Interviewer: How does a small protein hold a surface where acidic and basic side chains lie among exposed hydrophobic ones? That is the problem posed by this TraR/DksA family transcriptional regulator from Actinomycetota.

The target sequence: MKKAAPVKKAAHAKKRLAVREDESPWTPAEIAAVRKELEADVQRLQEEIAITEQDIAELIADSGDGAGDDQADAGSKTFEREHEMSLANNARDMLHQTEHALARIDNRTYGMCEICGKPVGKLRLQAFPRATMCLSCKEIEERRAY

The starting 65-residue minibinder: DLFAFLLRDNFPDQVAVAVDYKGEAMRRAREELERLLSSGVFRRYFRGTQNYRDFERLYDFLKAQ

The two are predicted to dock like this:
């Protein structure tokens, strides 16, 4: 990937990543910075998931073998396990979103709104690299959630 | 409940739209993030999570604008 030439089936002369009309084009340094942030996020999320999975496994082992607490007094351990599972599920969802963003940088669709195809905005993506919706589509989504 | 609120799907993105409105919206978002990141409750429950990192990164970005 670090080679000088466009890499593959160059028939489609890869387009620059999308920007709004009032924005300057993405520079290689700006793309590299966003990619680096996303890659660091993957590492953080993988570690977060590993920690929460270990915590869940310890809670299960503590209740299942030896002095297991499947009796009526296991309520607090059940709550703690569900809390850890919620954290792990949240982290897995964010990992998927982060990996999705990295794939979009690689296939040159990063920055296009996934709903309408218009640019999300370079400034918006520098602030929150996982964003997939432009402002208009984001506002419509939030109104439907009500 | 603060925990459920902060785990809401893509909540940092809802704050990040402030950059699309610019001006006063960015100032208000920066102030809200400063309060959140200074909160002992938020730090206690979310330190070490990607949720915390997302808000921290957004705050740093808005300060640089």
């Amino acid at each position: 990937m670090k080679k000088a030439a466009p890499v593959k089936k160059a028939a489609h002369a890869k387009k620059r990543l999308a920007v709004r009309e009032d924005e300057s084009p993405w520079t290689p340094a700006e793309i590299a910075a966003v990619r680096k942030e996303l890659e660091a996020d993957v590492q953080r999320l993988q570690e977060e998931i590993a920690i929460t999975e270990q915590d869940i496994a310890e809670l299960i082992a503590d209740s299942g073998d030896g002095a297991g607490d499947d009796q009526a007094d296991a309520g607090s351990k059940t709550f703690e396990r569900e809390h850890e599972m919620s954290l792990a599920n949240n982290a897995r969802d964010m990992l998927h979103q982060t990996e999705h963003a990295l794939a979009r940088i690689d296939n040159r669709t990063y920055g296009m709104c996934e709903i309408c195809g218009k640019p999300v905005g370079k400034l918006r993506l520098q602030a929150f690299p996982r964003a997939t919706m432009c402002l208009s589509c984001k506002e419509i989504e939030e109104r439907r959630a009500y | 409940d603060l925990f459920a609120f902060l785990l809401r799907d893509n909540f940092p993105d809802q704050v990040a739209v402030a950059v699309d409105y610019k001006g006063e919206a960015m100032r208000r978002a920066r102030e809200e993030l400063e309060r959140l990141l200074s909160s002992g409750v938020f730090r206690r429950y979310f330190r070490g999570t990607q949720n915390y990192r997302d808000f921290e990164r957004l705050y740093d970005f808005l300060k640089a604008q």

Designer: It must cover the greasy patches while finding partners for any charges it buries. All structures and outcomes here are computed, and none is measured.

Interviewer: We compare each mutant with the template, the best design so far. Would D9S+R57L hurt the binder's grip?

Designer: Yes, predicted binding weakens greatly, with no reliable pose. Binder Asp9 has no steady contact, but Arg57 forms salt bridges with target Glu37 and Asp41. Leucine cannot, which may explain the loss.

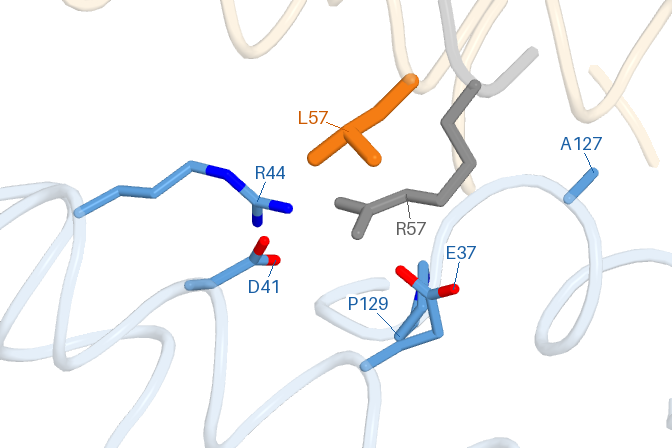
R57L overlaid on the template's pose near target Glu37, Asp41 and Arg44, with the old side chain gray, the new orange and target residues blue. Throughout, dashed lines are the polar contacts of just the one model drawn; the text goes by what most predictions agree on, which may be fewer bonds.

Interviewer: Is Y21R+T49N an upgrade or a downgrade?

Designer: A steep predicted downgrade, without a settled pose. In the template, Tyr21 touches target Leu135 and hydrogen-bonds to Glu139, while Thr49 rests against target Glu48. Either change could be responsible.

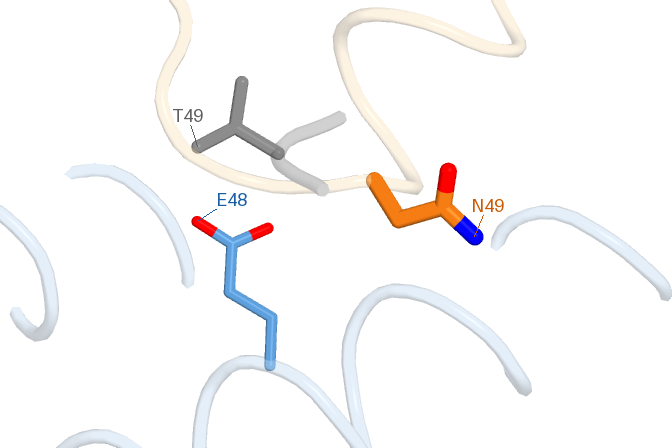
T49N overlaid on the template's pose beside target Glu48.

Interviewer: What's the verdict on L7F+Q65Y?

Designer: Unfavourable, with weaker predicted binding. Binder Phe7 adds target Ser86 and Leu87 to leucine's contact with Asn90, and Tyr65 leans on target Leu123, which glutamine only grazes. These added contacts don't explain the decline.

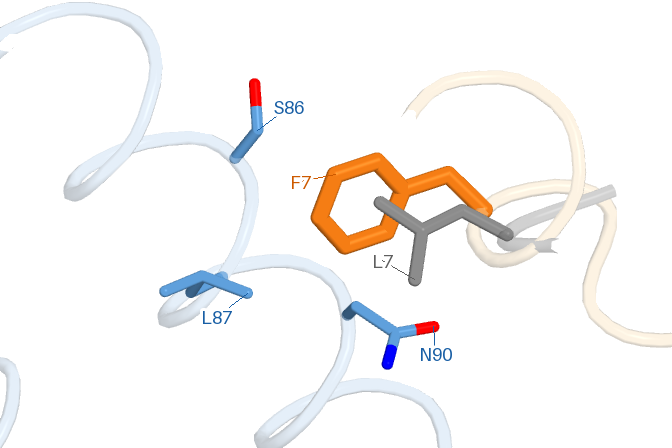
L7F beside target Ser86, Leu87 and Asn90.

Interviewer: My colleague thinks Y21F+R53Q binds more poorly than the template. Is that true?

Designer: Yes, far more poorly in the prediction, and its placement is uncertain. Phenylalanine lacks the hydroxyl that reaches target Glu139, and glutamine lacks the charge that pairs with target Glu37. Both losses may matter.

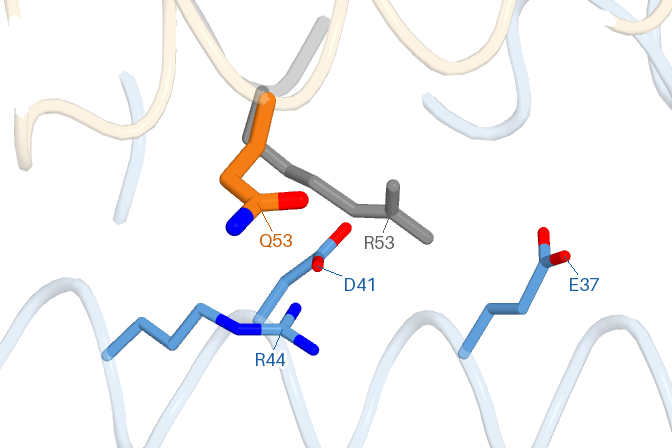
R53Q near target Glu37, Asp41 and Arg44.

Interviewer: In which direction does L7Y+Y21S+Q50S push binding?

Designer: Sharply downward in the model, leaving no dependable pose. Binder Gln50 hydrogen-bonds to target Asp41 and lies against Leu45 and Met94. Serine is probably too short there, or in place of Tyr21, but the changes are inseparable here.

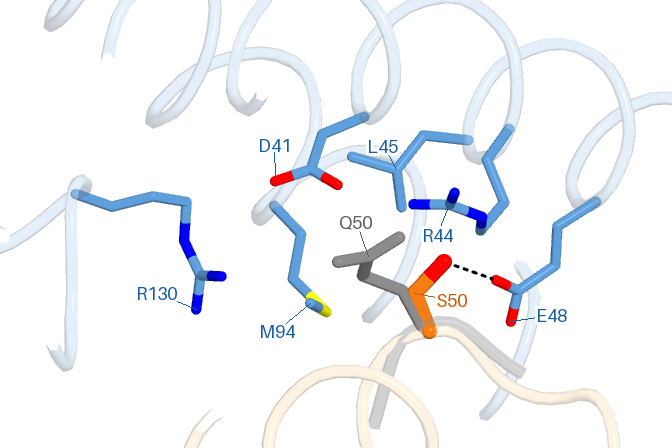
Q50S among target Asp41, Leu45, Glu48 and Met94.

Interviewer: True or false: F3I+Y21E+N51R would outperform the template.

Designer: False, it is expected to underperform badly, with no convincing pose. The changes disturb binder Phe3 against target His83 and Leu87, and binder Asn51's hydrogen bond to target Asn90. The new Glu21 might also repel target Glu139.

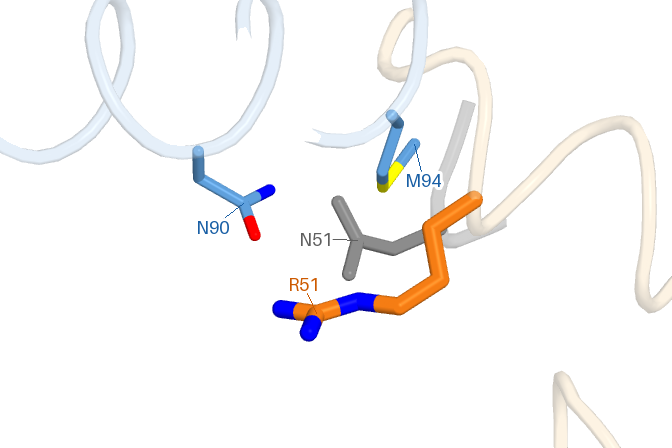
N51R overlaid on the template's pose near target Asn90 and Met94.

Interviewer: Would L7Y+Y21R hurt the grip?

Designer: No, predicted binding improves, making this the template. Binder Tyr7 hydrogen-bonds to target His83, covers Ser86 and Leu87, and makes a backbone hydrogen bond with Asn90. Binder Arg21 keeps the contact with target Leu135 and turns the Glu139 hydrogen bond into a salt bridge. Each change has appeared in a losing mutant, so context evidently matters.

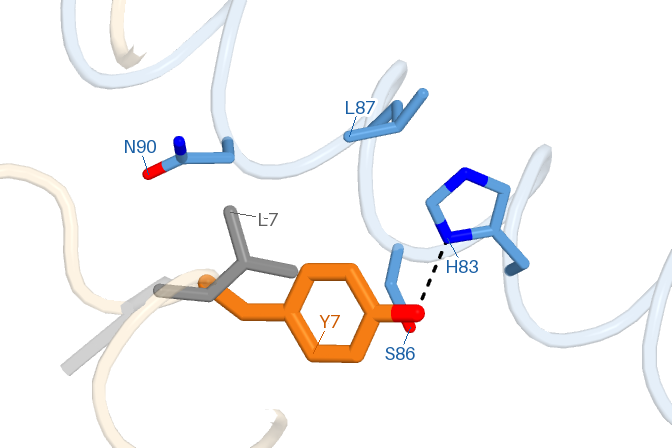
L7Y beside target His83, Ser86, Leu87 and Asn90.

Interviewer: Upgrade or downgrade for N10M+D20M+Q50H?

Designer: A large predicted downgrade, with the pose unresolved. Binder Asn10 only brushes the target, but Asp20 pairs with target Arg20 and Arg124, which methionine cannot do. Histidine may also fit poorly where Gln50 bonds to target Asp41.

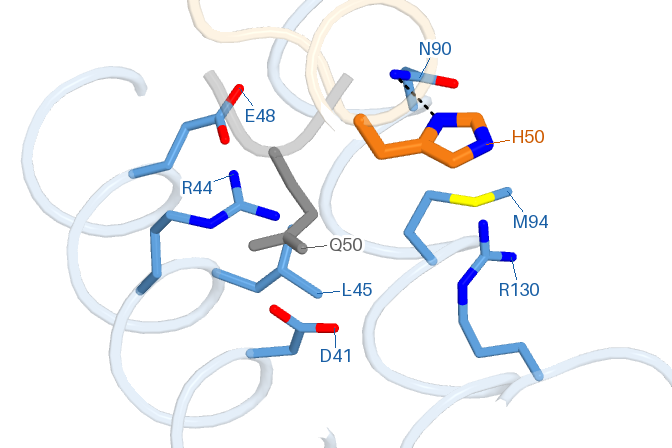
Q50H among target Asp41, Leu45, Glu48 and Met94.

Interviewer: And the verdict on D9P+S38A+Y45L?

Designer: Favourable: computed binding improves, and all these changes carry forward. Binder Pro9 lies against target Asn90, Asp93 and Met94, keeping a backbone hydrogen bond with Arg130. It gives up aspartate's bonds to Asn90 and Gln97 but removes a negative charge beside Asp93, plausibly a good trade. Binder Leu45 retains tyrosine's contacts with target Phe79 and His83, while position 38 still has no steady contact.

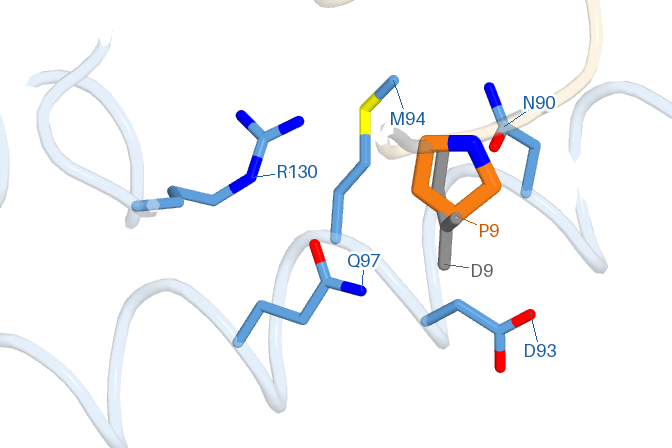
D9P near target Asn90, Asp93, Met94, Gln97 and Arg130.

Interviewer: Is my colleague right that Y7Q+F46Y binds more poorly?

Designer: Yes, according to the prediction. Binder Gln7 keeps only the backbone bond with target Asn90, Tyr46 loses phenylalanine's contact with target Leu87, and binder Leu45 leaves target Phe79 and His83. That whole patch seems to loosen.

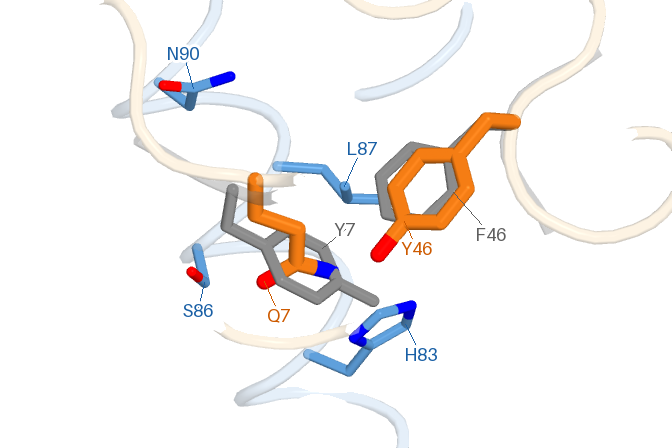
Y7Q+F46Y near target His83, Ser86, Leu87 and Asn90.

Interviewer: Which way does L6A+V17D push binding?

Designer: Far downward, as modelled. Binder position 6 hardly touches the target either way. Asp17 gains salt bridges with target Arg124 and Lys138, but puts a charge against Leu135 and near Glu142. Burial and repulsion may cost more than the bridges return.

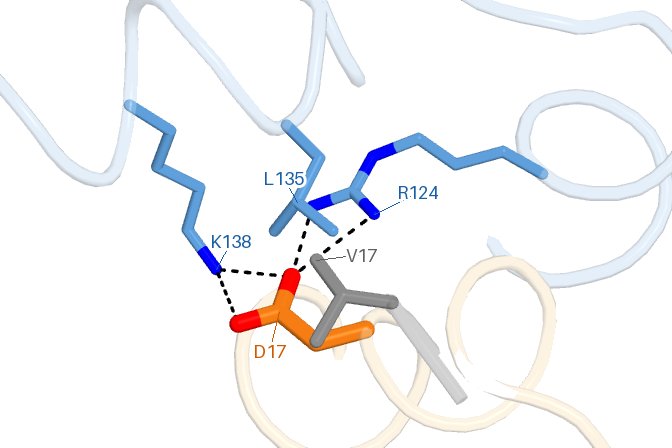
V17D beside target Arg124, Leu135 and Lys138.

Interviewer: True or false: L58V+F61V would outperform the template.

Designer: True in the prediction, so it becomes the template. Binder Val58 still touches target Ala127, and Val61 still meets Leu123, Gln126 and Ala127. Smaller side chains may let this helix settle better, since binder Asp54 gains contact with target Phe128, and Arg57 with Ala127. Elsewhere, binder Asn10 gains a hydrogen bond to target Gln97.

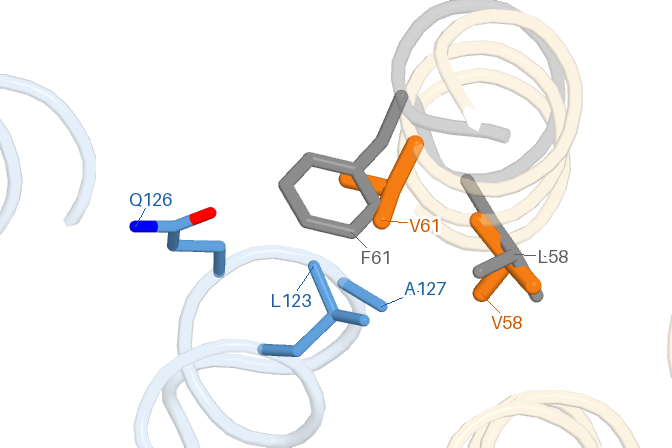
L58V+F61V beside target Leu123, Gln126 and Ala127.

Interviewer: Would K22L+T49V+Q50H hurt the grip?

Designer: Yes, severely by prediction, and no trustworthy pose emerges. Binder Lys22 is peripheral, whereas Thr49 touches target Glu48 and Leu87, and Gln50 bonds to Asp41. Another loss with Gln50 replaced casts suspicion there without isolating it.

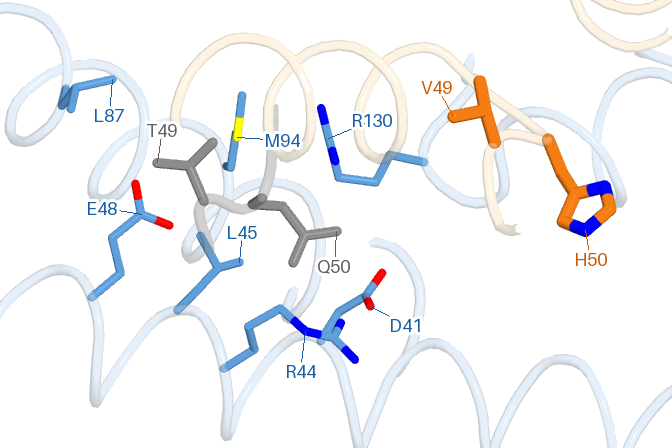
T49V+Q50H overlaid on the template's pose near target Asp41, Glu48, Leu87 and Met94.

Interviewer: Is V19F+T49W+D54L an upgrade or a downgrade?

Designer: A major predicted downgrade, with no clear docking. Leucine removes binder Asp54's salt bridge to target Arg130. The large rings may also crowd target Leu123 and Arg124 beside Val19, or Glu48 and Leu87 beside Thr49.

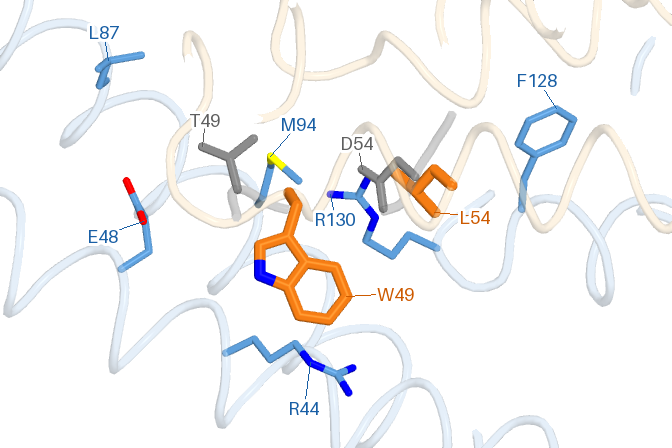
T49W+D54L near target Glu48, Leu87, Phe128 and Arg130.

Interviewer: What's the verdict on N10D+P12A+D13E?

Designer: Unfavourable, with lower predicted affinity. Binder Ala12 still touches target Phe128, and Glu13 keeps the bridges to Arg124 and Lys138. Binder Asp10 trades the bond with target Gln97 for a bridge to Lys138, but approaches Glu141 and Glu142, so repulsion may contribute.

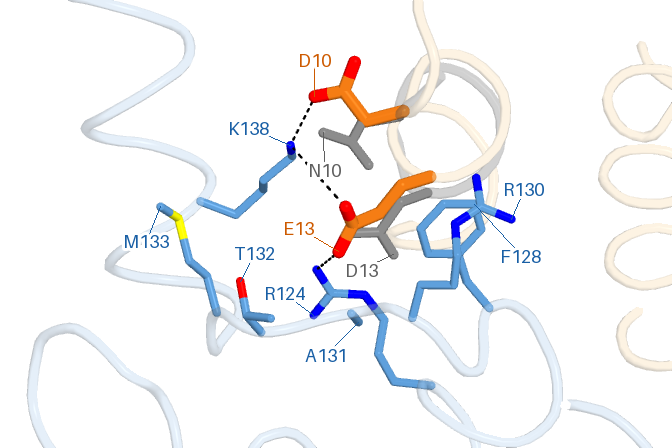
N10D+D13E near target Arg124, Phe128, Ala131 and Lys138.

Interviewer: My colleague expects D54S+R57S to bind more poorly. Do you agree?

Designer: Yes, predicted binding is much weaker and the pose is in doubt. Short, neutral serines cannot replace Asp54's bridge to target Arg130 or Arg57's to Glu37 and Asp41. This suggests that at least one of these charged residues anchors the helix.

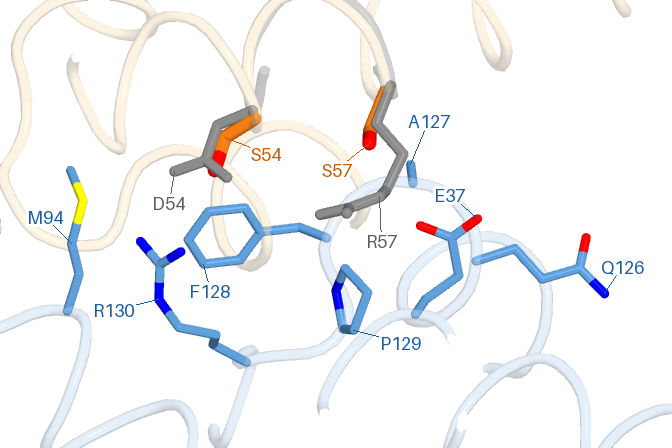
D54S+R57S overlaid on the template's pose near target Glu37, Phe128, Pro129 and Arg130.

Interviewer: In which direction does V19A+R21K push binding?

Designer: Downward in the model. Binder Ala19 only skims target Leu123, where valine meets both Leu123 and Arg124. Binder Lys21 still touches target Leu135 but loses the Glu139 bridge, so positive charge alone appears insufficient.

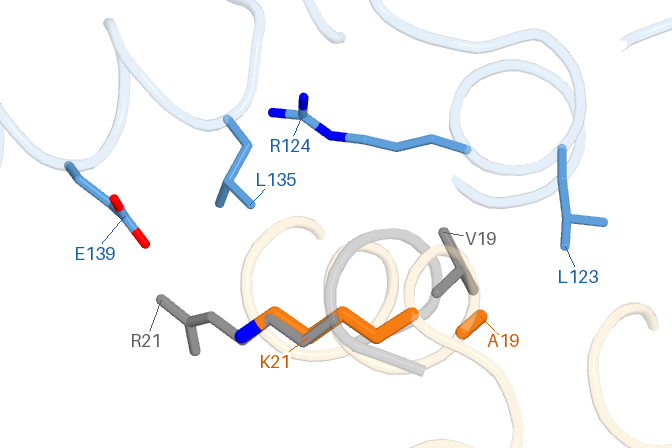
V19A+R21K near target Leu123, Arg124, Leu135 and Glu139.

Interviewer: Which design is best overall?

Designer: The template carrying L7Y+D9P+Y21R+S38A+Y45L+L58V+F61V. Its predicted binding is far better than the starting design's, and its interface is modelled with confidence.

Its sequence: DLFAFLYRPNFPDQVAVAVDRKGEAMRRAREELERLLASGVFRRLFRGTQNYRDFERVYDVLKAQ

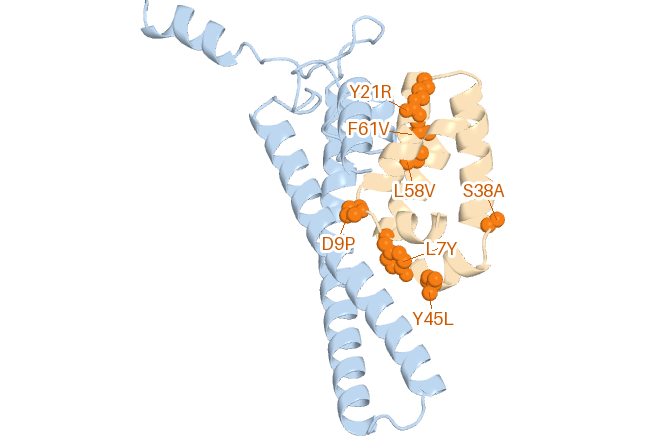
The final complex, with the target pale blue, the binder pale orange and side chains differing from the start as orange spheres.

Interviewer: What does this target want from a binder?

Designer: The predictions favor well-placed charges around closely fitted hydrophobic contacts, though the changes come in groups, so individual credit is inferred. Binder Asp13 and Asp20 meet the target's basic Arg20, Arg124 and Lys138, and binder Arg21 reaches target Glu139. On the binder's last helix, Gln50, Arg53 and Arg57 serve target Glu37 and Asp41, while Asp54 pairs with target Arg130.

Around target His83 and Leu87, they favor a hydrogen-bonding aromatic, binder Tyr7, alongside nonpolar Leu45 and Phe46, with uncharged Pro9 beside target Asp93. Compact valines at binder positions 17, 19, 58 and 61 suit the surface formed by target Leu123, Ala127 and Leu135.

They argue against removing those charged partners, replacing binder Thr49 or Gln50, shrinking Val19, and adding acids at binder positions 10 or 17, where a new salt bridge comes with a like-charged neighbour.